# Swaps in an antibody Fv modelled against a Bacillaceae lipoyl-binding domain-containing protein

The starting design was an antibody Fv lying across its target, a lipoyl-binding domain-containing protein from Bacillaceae. All structures and outcomes here are computed predictions, untested by experiment.

Target: MFEEMITSPYQGIVHEVLISEETRIYEWEPLFLIKDEAGELFPVKMGVSGEIQSLEVEKGDTVIPGMVLAFVKEELVISACD

Starting design: VH: QVQLVESGPEMRKPGESLKISCKTSGYSFTSHFIAWVRQLPGKGLQWMGIIYPGFSNPRYHPSVQGHVTMSTDSSLTTAYLQWSSLKASDTGIYYCARLGIGPYLGSESPSWGQGTLVTVSS VL: DIQLTQSPDSLAVSLGERATINCKSSQSFGPGSLRSKLVAWYQHKSGQPPKLLFFWVSNRASGVSDRFSGSGSGTDFTLTIDNLQAEDVALYYCQHYGGRIYNFGQGTKLEIK

Predicted starting complex, target first:
């Protein structure tokens, strides 16, 4: 499997990191919460399953759109319909 | 015409305070990270950290964490690097840089200031 | 944090010849790792700010001569300068810009022999 980048679609502060290195994630689960200037929280999600290889940010770090938050080693899962 | 103009050379004694500046123009100040990079005698370039204007959470290299303070003033489109108590080992050339979109060196070369020489000696 | 070690610390190369500078990271990344590609090269001439030469290991920055090339994978990265010119005299640095701390290598001084 290949690594994929988990990137922020938002500008703000990392309010919470919901994942840990070397742990498994599942499609569309919340991975990070980003707090914008207005104080509103936005979840970062990704449509892949896999294992987190590294975290590139921590709580309190400023992020902007396109910035890499983590790397994941993607698993190709042959799934049943929904 | 992105331009970063740093404040002039500084001479200080150990224990004195100092605040140097990086005045920017030609782009939207609040849309890019500002990095500080220094060149120390005999040790080469050192990445010191980054700050995003409008947010109070700079990211510091561990070697300068607690020793320097990065700040910005958006009304003056200026970034600052500040010491409350200089050490002789702070002698060096300090560069500010506007990073490209995103904190990674991917889509644009950084735009650099000309460097500020800081000399700290007895 | 990822540390970078350059070799050699200095080198002298005759005009028109090839200079080779190596950079080795403290961490190994597995096959297919995108993190292994977050390597940049900088040129730093006296009296000037640093100049980006390459990012993503081998992507040439705007305005950088074809005589320069960047390569490498895993933990080992190389900057190559072909047909060396007098204007290439400078300090050269690799940088890893993944993770939270973007360390430079210790630098390599390039001189004309």
């Amino acid at each position: 499997m290949f690594e994929e980048m988990i990137t922020s679609p938002y500008q703000g502060i990392v309010h919470e990191v919901l994942i840990s290195e070397e742990t498994r994630i599942y499609e569309w689960e919340p991975l990070f919460l980003i707090k914008d200037e207005a104080g509103e929280l936005f979840p970062v999600k990704m449509g892949v399953s896999g294992e987190i290889q590294s975290l590139e940010v921590e709580k309190g770090d400023t992020v902007i759109p396109g910035m890499v938050l983590a790397f994941v080693k993607e698993e190709l899962v042959i799934s049943a319909c929904d | 015409q992105v331009q970063l103009v740093e404040s002039g050379p500084e001479m200080r004694k150990p224990g004195e305070s100092l605040k140097i500046s990086c005045k920017t123009s030609g782009y939207s100040f609040t849309s890019h990270f500002i990095a500080w990079v220094r060149q120390l005698p005999g040790k080469g370039l050192q990445w010191m950290g980054i700050i995003y204007p409008g947010f109070s959470n700079p990211r510091y290299h561990p070697s300068v964490q607690g020793h320097v303070t990065m700040s910005t003033d958006s009304s003056l489109t200026t970034a600052y690097l500040q010491w409350s108590s200089l050490k002789a080992s702070d002698t060096g050339i300090y560069y500010c840089a506007r990073l490209g979109i995103g904190p990674y060196l991917g889509s644009e070369s950084p735009s650099w200031g000309q460097g500020t020489l800081v000399t700290v000696s007895s | 944090d990822i540390q970078l070690t350059q070799s050699p610390d200095s080198l002298a190369v005759s005009l028109g010849e090839r200079a080779t500078i190596n950079c080795k990271s403290s961490q190994s990344f597995g096959p297919g790792s995108l993190r292994s590609k977050l390597v940049a090269w900088y040129q730093h001439k006296s009296g000037q700010p640093p100049k980006l030469l390459f990012f993503w290991v081998s992507n040439r920055a705007s305005g950088v001569s074809d005589r320069f090339s960047g390569s490498g994978s895993g933990t080992d990265f190389t900057l190559t300068i072909d047909n060396l010119q007098a204007e290439d005299v400078a300090l050269y640095y690799c940088q890893h810009y993944g993770g939270r701390i973007y360390n430079f290598g210790q630098g390599t001084k390039l001189e004309i022999k």

Numbering is sequential along each chain. Binder residues are labelled heavy or light, and all others belong to the target.

Heavy Phe33, Tyr52 and Phe55 formed an aromatic cluster around Thr62, reaching Gln11 and Ile13 on one side and Ile64 and Met67 on the other. Heavy Pro103 and Tyr104 rested on Met67 and Val68. Heavy Arg59 and light Arg100 formed salt bridges with Asp61, and light Arg100 also paired with Glu58. The first complementarity-determining loop of the light chain, CDR-L1, covered Glu3 to Met5 and Phe71.

Each mutant was made from the best design so far, called the reference, and compared with it.

## 1. Heavy Y52N + light R35T

Our model suggested that heavy Y52N + light R35T greatly hindered recognition of the target. Heavy Tyr52 in CDR-H2 had lain against Gln11, Thr62 and Ile64, and light Arg35 in CDR-L1 against Ser54 and Phe71. The mutant could not be placed reliably. Both replacements were smaller and may have left gaps, but their effects could not be separated.

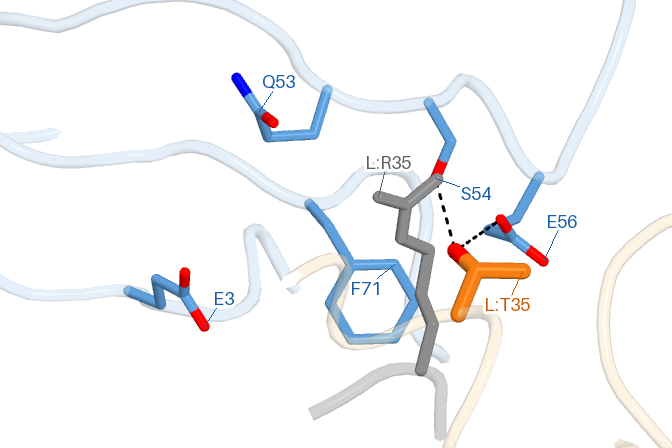
Light R35T near Glu3, Ser54 and Phe71, with the old side chain gray, the new one orange and target residues blue. Each close-up shows one of several predicted models, with close polar atoms joined by dashes; the description keeps to bonds found in a majority of the models.

## 2. Heavy G102D + light R100Y

Heavy G102D + light R100Y seemed, in the prediction, to hurt binding badly. Heavy Gly102 in CDR-H3 had only grazed Ile64, whereas light Arg100 in CDR-L3 had bridged Glu58 and Asp61. No dependable pose emerged. Removing a positive charge and adding a negative one plausibly suited this acidic target poorly.

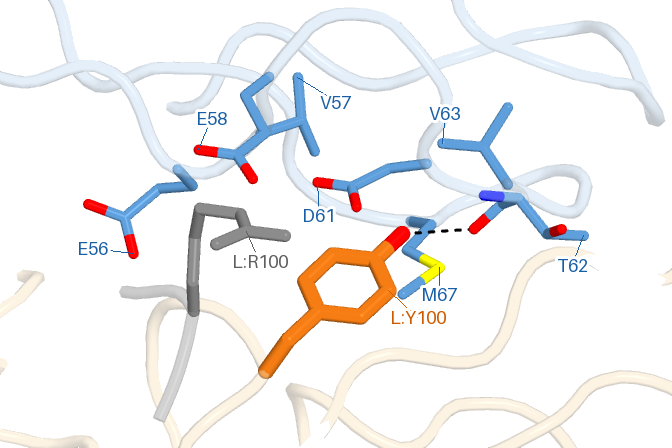
Light R100Y with Val57, Glu58 and Asp61.

## 3. Light G99N

After light G99N, the binder was predicted to hold the target far more loosely than the reference did. Light Gly99 in CDR-L3 had hydrogen-bonded to Glu56 through its backbone, which asparagine can also do. The mutant's position was uncertain, and the contacts did not explain the loss.

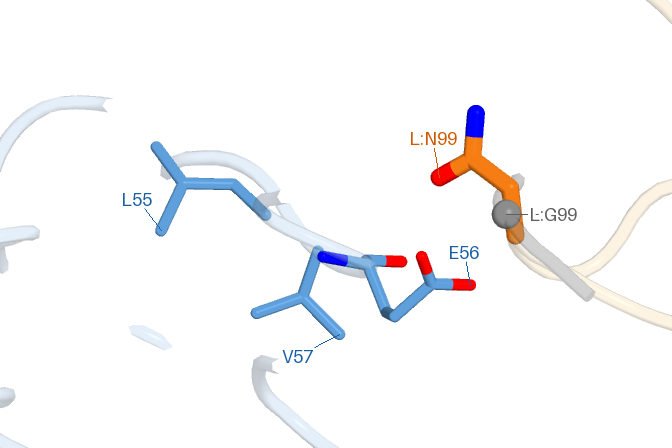
Light G99N beside Leu55, Glu56 and Val57.

## 4. Heavy F33V

The model suggested that heavy F33V hindered recognition. The ring of heavy Phe33 in CDR-H1 had spanned Thr62, Ile64 and Met67, but valine only brushed Ile64. New contacts from heavy Ile101 to Gly66 and heavy Pro103 to Met5 did not compensate. This largely nonpolar patch apparently needed reach as well as hydrophobicity.

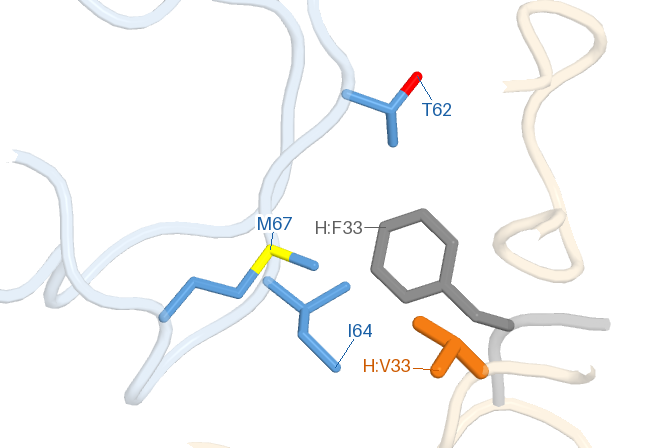
Heavy F33V facing Thr62, Ile64 and Met67.

## 5. Heavy G102I + light G98M + light R100Y

Heavy G102I + light G98M + light R100Y appeared very harmful to predicted binding. Heavy Gly102 and light Gly98 had sat at the fringes of Ile64 and Glu56, respectively, so bulky replacements may have crowded the interface. Tyrosine also could not reproduce the salt bridges of light Arg100. Without a trustworthy pose, these explanations remained open.

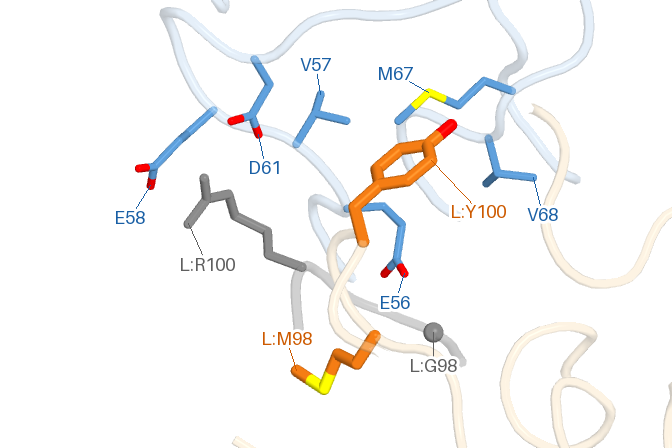
Light R100Y and G98M near Glu56, Glu58 and Asp61, with the mutant laid onto the earlier design's pose.

## 6. Heavy F33L + heavy N57D + heavy P103A

With heavy F33L + N57D + P103A, the modelled hold on the target was much looser than the reference's, and the docking was unresolved. Heavy Phe33 and Pro103 had both touched Met67, while heavy Asn57 in CDR-H2 had met Ile13 and hydrogen-bonded to the Gly60 backbone. Reduced nonpolar coverage and a new carboxylate near the acidic stretch may both have contributed.

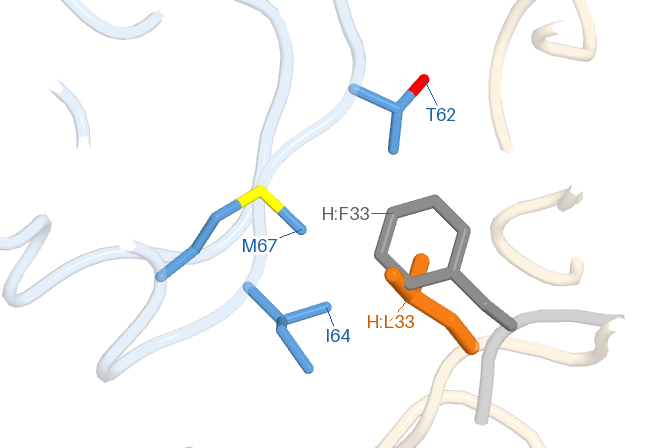
Heavy F33L with Thr62, Ile64 and Met67.

## 7. Heavy F33L + light L34S + light R35S

Our model indicated that heavy F33L + light L34S + light R35S severely impaired recognition. Light Leu34 had covered Glu3, Glu4, Met5 and Phe71, and light Arg35 had also leaned on Phe71. Two serines would offer that ring little nonpolar surface. However, the heavy Phe33 ring went at the same time, and no reliable complex was obtained.

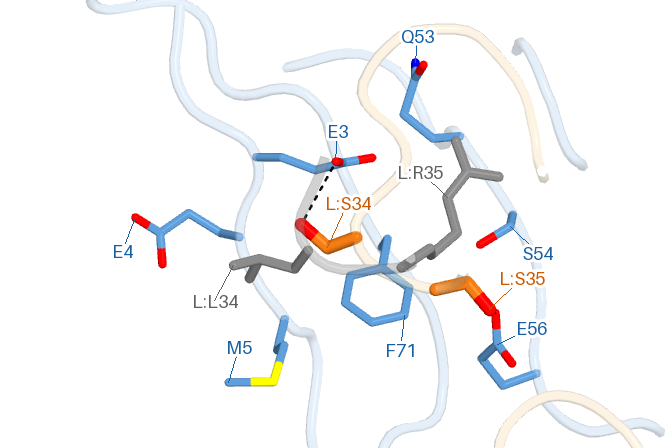
Light L34S and R35S near Glu3, Met5, Ser54 and Phe71.

## 8. Heavy F55A + heavy N57K

Heavy F55A + N57K seemed to matter little for predicted binding, and the reference was retained. Heavy Phe55 in CDR-H2 had covered Gln11, Gly12, Ile13 and Thr62, but alanine merely skimmed Thr62. Lysine gave up the Ile13 and Gly60 contacts of heavy Asn57 and just reached Glu58. Light Arg100 also left Val57. New hydrogen bonds, from heavy Tyr52 to Gln11 and from light Arg35 to Glu3 and the Gln53 backbone, may have offset these losses.

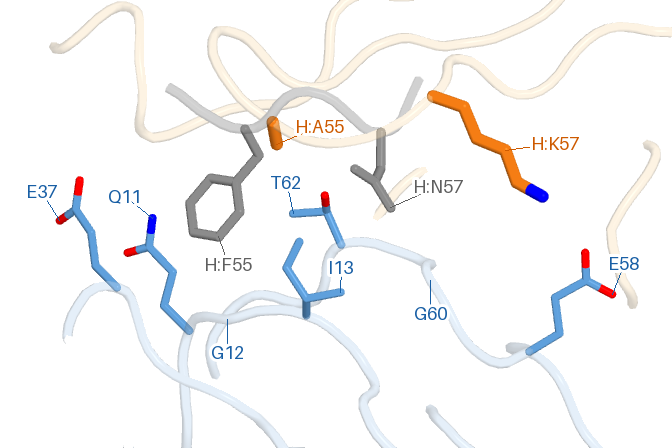
Heavy F55A and N57K near Gln11, Ile13, Glu58, Gly60 and Thr62.

## 9. Light L34I + light L38I

After light L34I + L38I, the binder was expected to grip more loosely than the reference. Light Ile34 kept the backbone hydrogen bond to Glu3 and the contact with Phe71, but no longer nestled along Glu3 to Met5. Light Ile38 scarcely reached Phe71, which leucine had contacted. Heavy Pro103 gained a backbone hydrogen bond with Val68, and heavy Tyr104 met Phe71, without making up the difference. Isoleucine branches closer to the backbone than leucine, so shape was the likely problem.

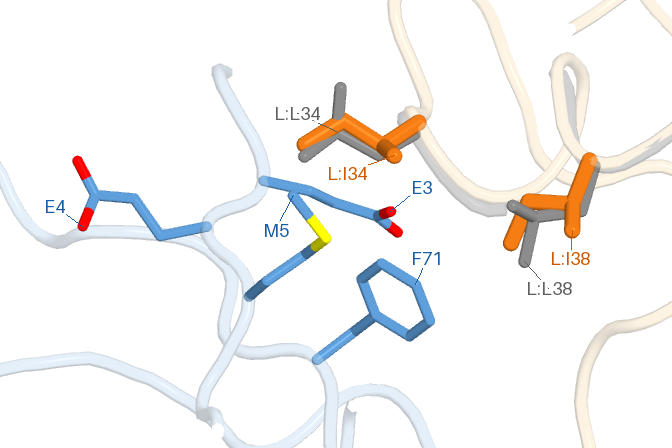
Light L34I and L38I with Glu3, Glu4, Met5 and Phe71.

## 10. Heavy P103G + light R100T

The model suggested that heavy P103G + light R100T strongly hindered recognition, and it settled on no clear pose. Threonine was too short and lacked the charge to bridge Glu58 and Asp61 as light Arg100 had. Glycine removed the heavy Pro103 ring from Met67 and may have loosened CDR-H3. Either swap could have been responsible.

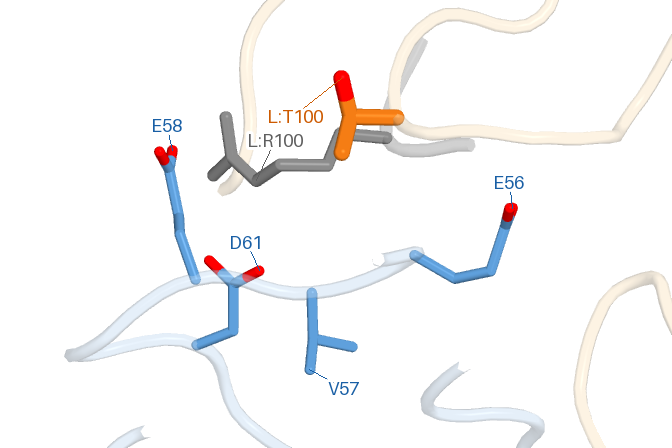
Light R100T facing Glu56, Val57, Glu58 and Asp61.

## 11. Light P31F

Light P31F seemed to help predicted binding, and the mutant became the reference. Neither proline nor phenylalanine at this CDR-L1 position touched the target consistently. The gains lay in CDR-H3, where heavy Pro103 formed a backbone-to-backbone hydrogen bond with Val68, heavy Tyr104 met Ile64 and heavy Leu105 met Val68. The effect was presumably indirect, perhaps a change in how the loops settled.

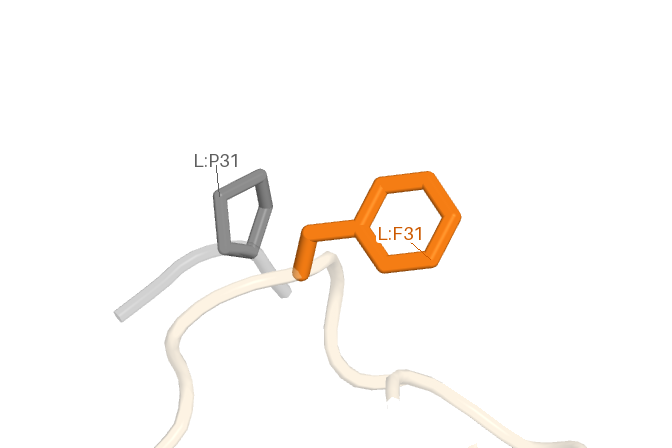
Light P31F, with no target residue close enough to be drawn.

## 12. Heavy P103D

After heavy P103D, the computed hold was far looser than that of the new reference. Proline had rested on Met67 and hydrogen-bonded with Val68, whereas aspartate only grazed Gly66. Heavy Tyr104 lost Ile64, and heavy Leu105 lost Met5 and Val68, although heavy Tyr52 and Phe55 gained contact with Gln11 and Glu37, respectively. A carboxylate was probably costly to bury against this nonpolar surface.

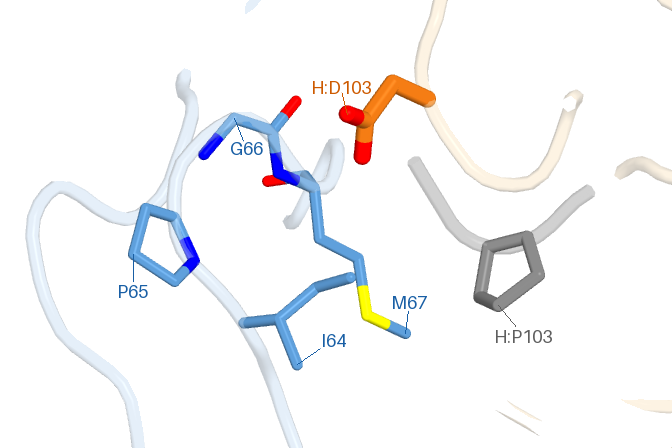
Heavy P103D near Ile64, Gly66 and Met67, with the old binder laid onto the new pose.

## 13. Heavy R59P + light L34N + light G99I

Our model suggested that heavy R59P + light L34N + light G99I greatly weakened recognition, leaving the placement uncertain. Proline could not keep the salt bridge from heavy Arg59 in CDR-H2 to Asp61. Asparagine put a polar group where light Leu34 had met Phe71, and isoleucine added bulk where the light Gly99 backbone had bonded to Glu56. No single cause could be assigned.

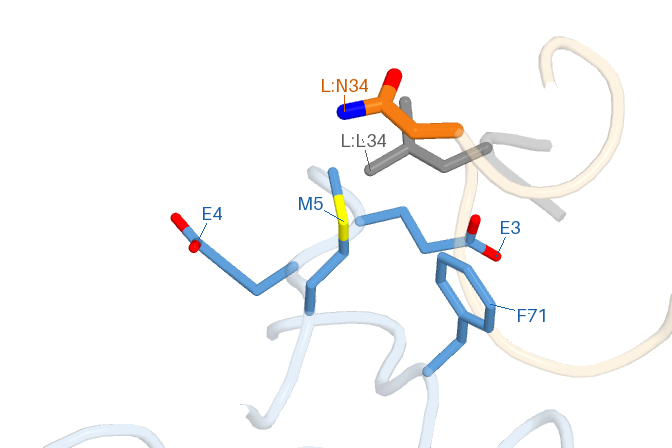
Light L34N near Glu3, Met5 and Phe71, with the mutant laid onto the earlier design's pose.

## 14. Heavy F55Q + heavy R59S + light R100H

Heavy F55Q + heavy R59S + light R100H appeared to hurt modelled binding severely, and no credible pose was found. Both arginines paired with Asp61 were removed, and histidine, shorter and mostly neutral, was a poor substitute. This seemed a likelier cause than losing the heavy Phe55 ring over Gln11 to Ile13, a loss tolerated in mutant 8.

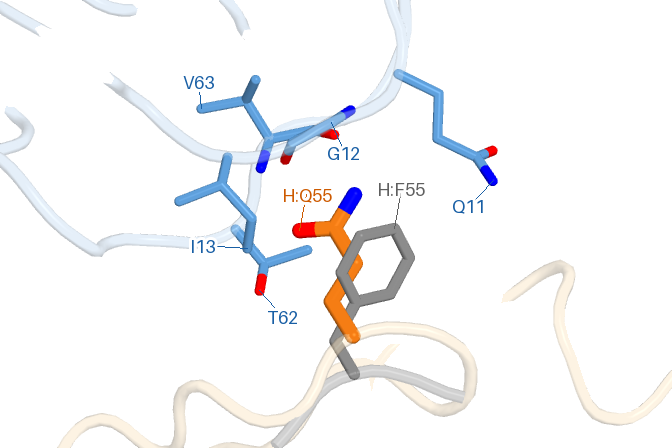
Heavy F55Q near Gln11, Gly12, Ile13 and Thr62, with the mutant laid onto the earlier design's pose.

## 15. Heavy G54R + light G99N

After heavy G54R + light G99N, the binder was predicted to hold on more tightly than the reference, which it replaced. Heavy Gly54 in CDR-H2 had made no consistent contact, but arginine formed a salt bridge with Glu37. Light Asn99 kept the backbone bond to Glu56. Heavy Phe55 reached Glu37, and heavy Tyr52 and Asn57 gained hydrogen bonds to Gln11 and Thr62, while some contacts with Ile13, Ile64 and Met5 lapsed.

The salt bridge was a plausible source of the gain, though untested alone. Light G99N had fared very poorly in mutant 3, so its effect apparently depended on the surrounding sequence.

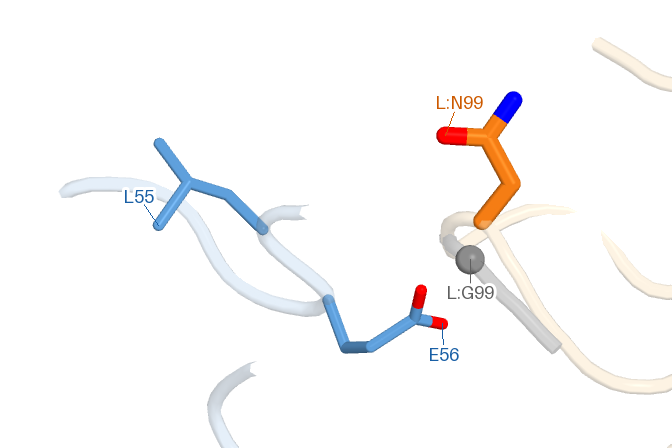
Light G99N beside Leu55 and Glu56.

## 16. Heavy N57R + heavy R59L + light N99K

The model suggested that heavy N57R + heavy R59L + light N99K sharply reduced recognition. Heavy Leu59 lost the salt bridge to Asp61 and made no lasting contact. Heavy Arg57 kept the Gly60 backbone bond and touched Ile13, but lost the bond to Thr62. Light Lys99 kept the Glu56 backbone bond and paired with Glu21, while light Arg35 paired with Glu3. These new salt bridges did not rescue the mutant, suggesting that the placement of charge mattered more than its amount.

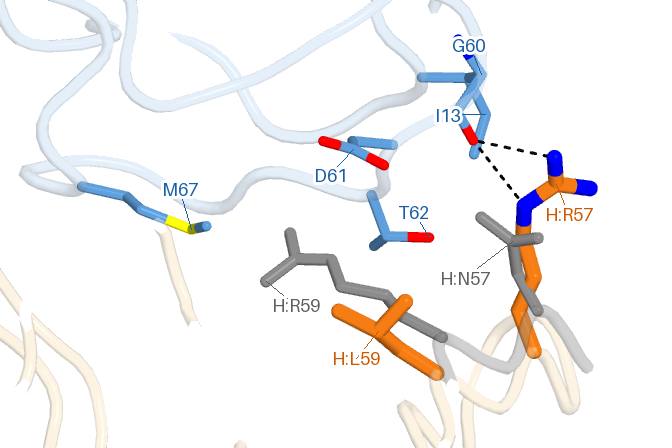
Heavy N57R and R59L with Ile13, Gly60, Asp61 and Thr62.

## 17. Heavy S31D + heavy P103L + light G32S

Heavy S31D + heavy P103L + light G32S seemed to help predicted binding, and all three swaps were kept. Light Ser32 hydrogen-bonded to Glu3 and lay against Gln53, where glycine had made no regular contact. Nearby, light Phe31 reached Glu22, the light Ser33 backbone bonded to Glu3 and light Arg35 paired with Glu21. Heavy Asp31 in CDR-H1 came just within reach of Gln11. Heavy Leu103 lost proline's backbone bond with Val68 and only brushed Met67. The contacts pointed to CDR-L1, although no swap was isolated.

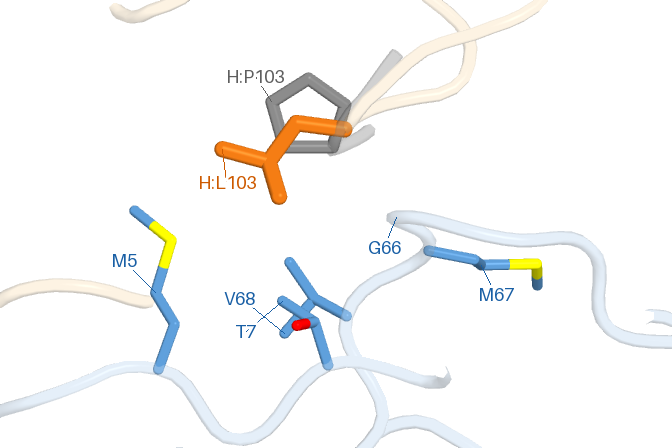
Heavy P103L near Met5, Gly66, Met67 and Val68.

## The final design

Mutant 17 was the best overall, carrying heavy S31D + G54R + P103L and light P31F + G32S + G99N. It was predicted to bind far better than the starting design, with a confidently modelled interface.

Final design: VH: QVQLVESGPEMRKPGESLKISCKTSGYSFTDHFIAWVRQLPGKGLQWMGIIYPRFSNPRYHPSVQGHVTMSTDSSLTTAYLQWSSLKASDTGIYYCARLGIGLYLGSESPSWGQGTLVTVSS VL: DIQLTQSPDSLAVSLGERATINCKSSQSFGFSSLRSKLVAWYQHKSGQPPKLLFFWVSNRASGVSDRFSGSGSGTDFTLTIDNLQAEDVALYYCQHYGNRIYNFGQGTKLEIK

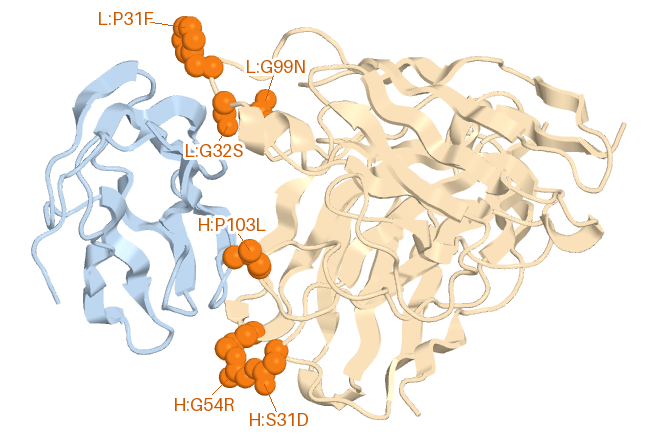
The whole final complex, with the target pale blue, the binder pale orange and side chains that differ from the start as orange spheres.

## What the predictions favored

The predictions favored arginines placed against specific target carboxylates: heavy Arg59 at Asp61, light Arg100 at Glu58 and Asp61, heavy Arg54 at Glu37, and light Arg35 at Glu21 and Glu56. Every mutant lacking heavy Arg59 or light Arg100 fared far worse, although each carried other swaps too.

The nonpolar patches favored side chains of matching size and shape. Aromatic heavy Phe33 and Tyr52 covered Thr62 and Ile64, heavy Tyr104 covered Met5 and Val68, and light Leu34 and Leu38 met Phe71. Small polar residues added hydrogen bonds, notably light Ser32 and Ser33 to Glu3. Heavy positions 55 and 57 tolerated one joint change, and light position 99 bonded to Glu56 through its backbone.

The changes to avoid were shrinking heavy Phe33, replacing the two light-chain leucines with isoleucines, placing an acid at heavy position 103, and giving up the salt bridges to Glu58 and Asp61.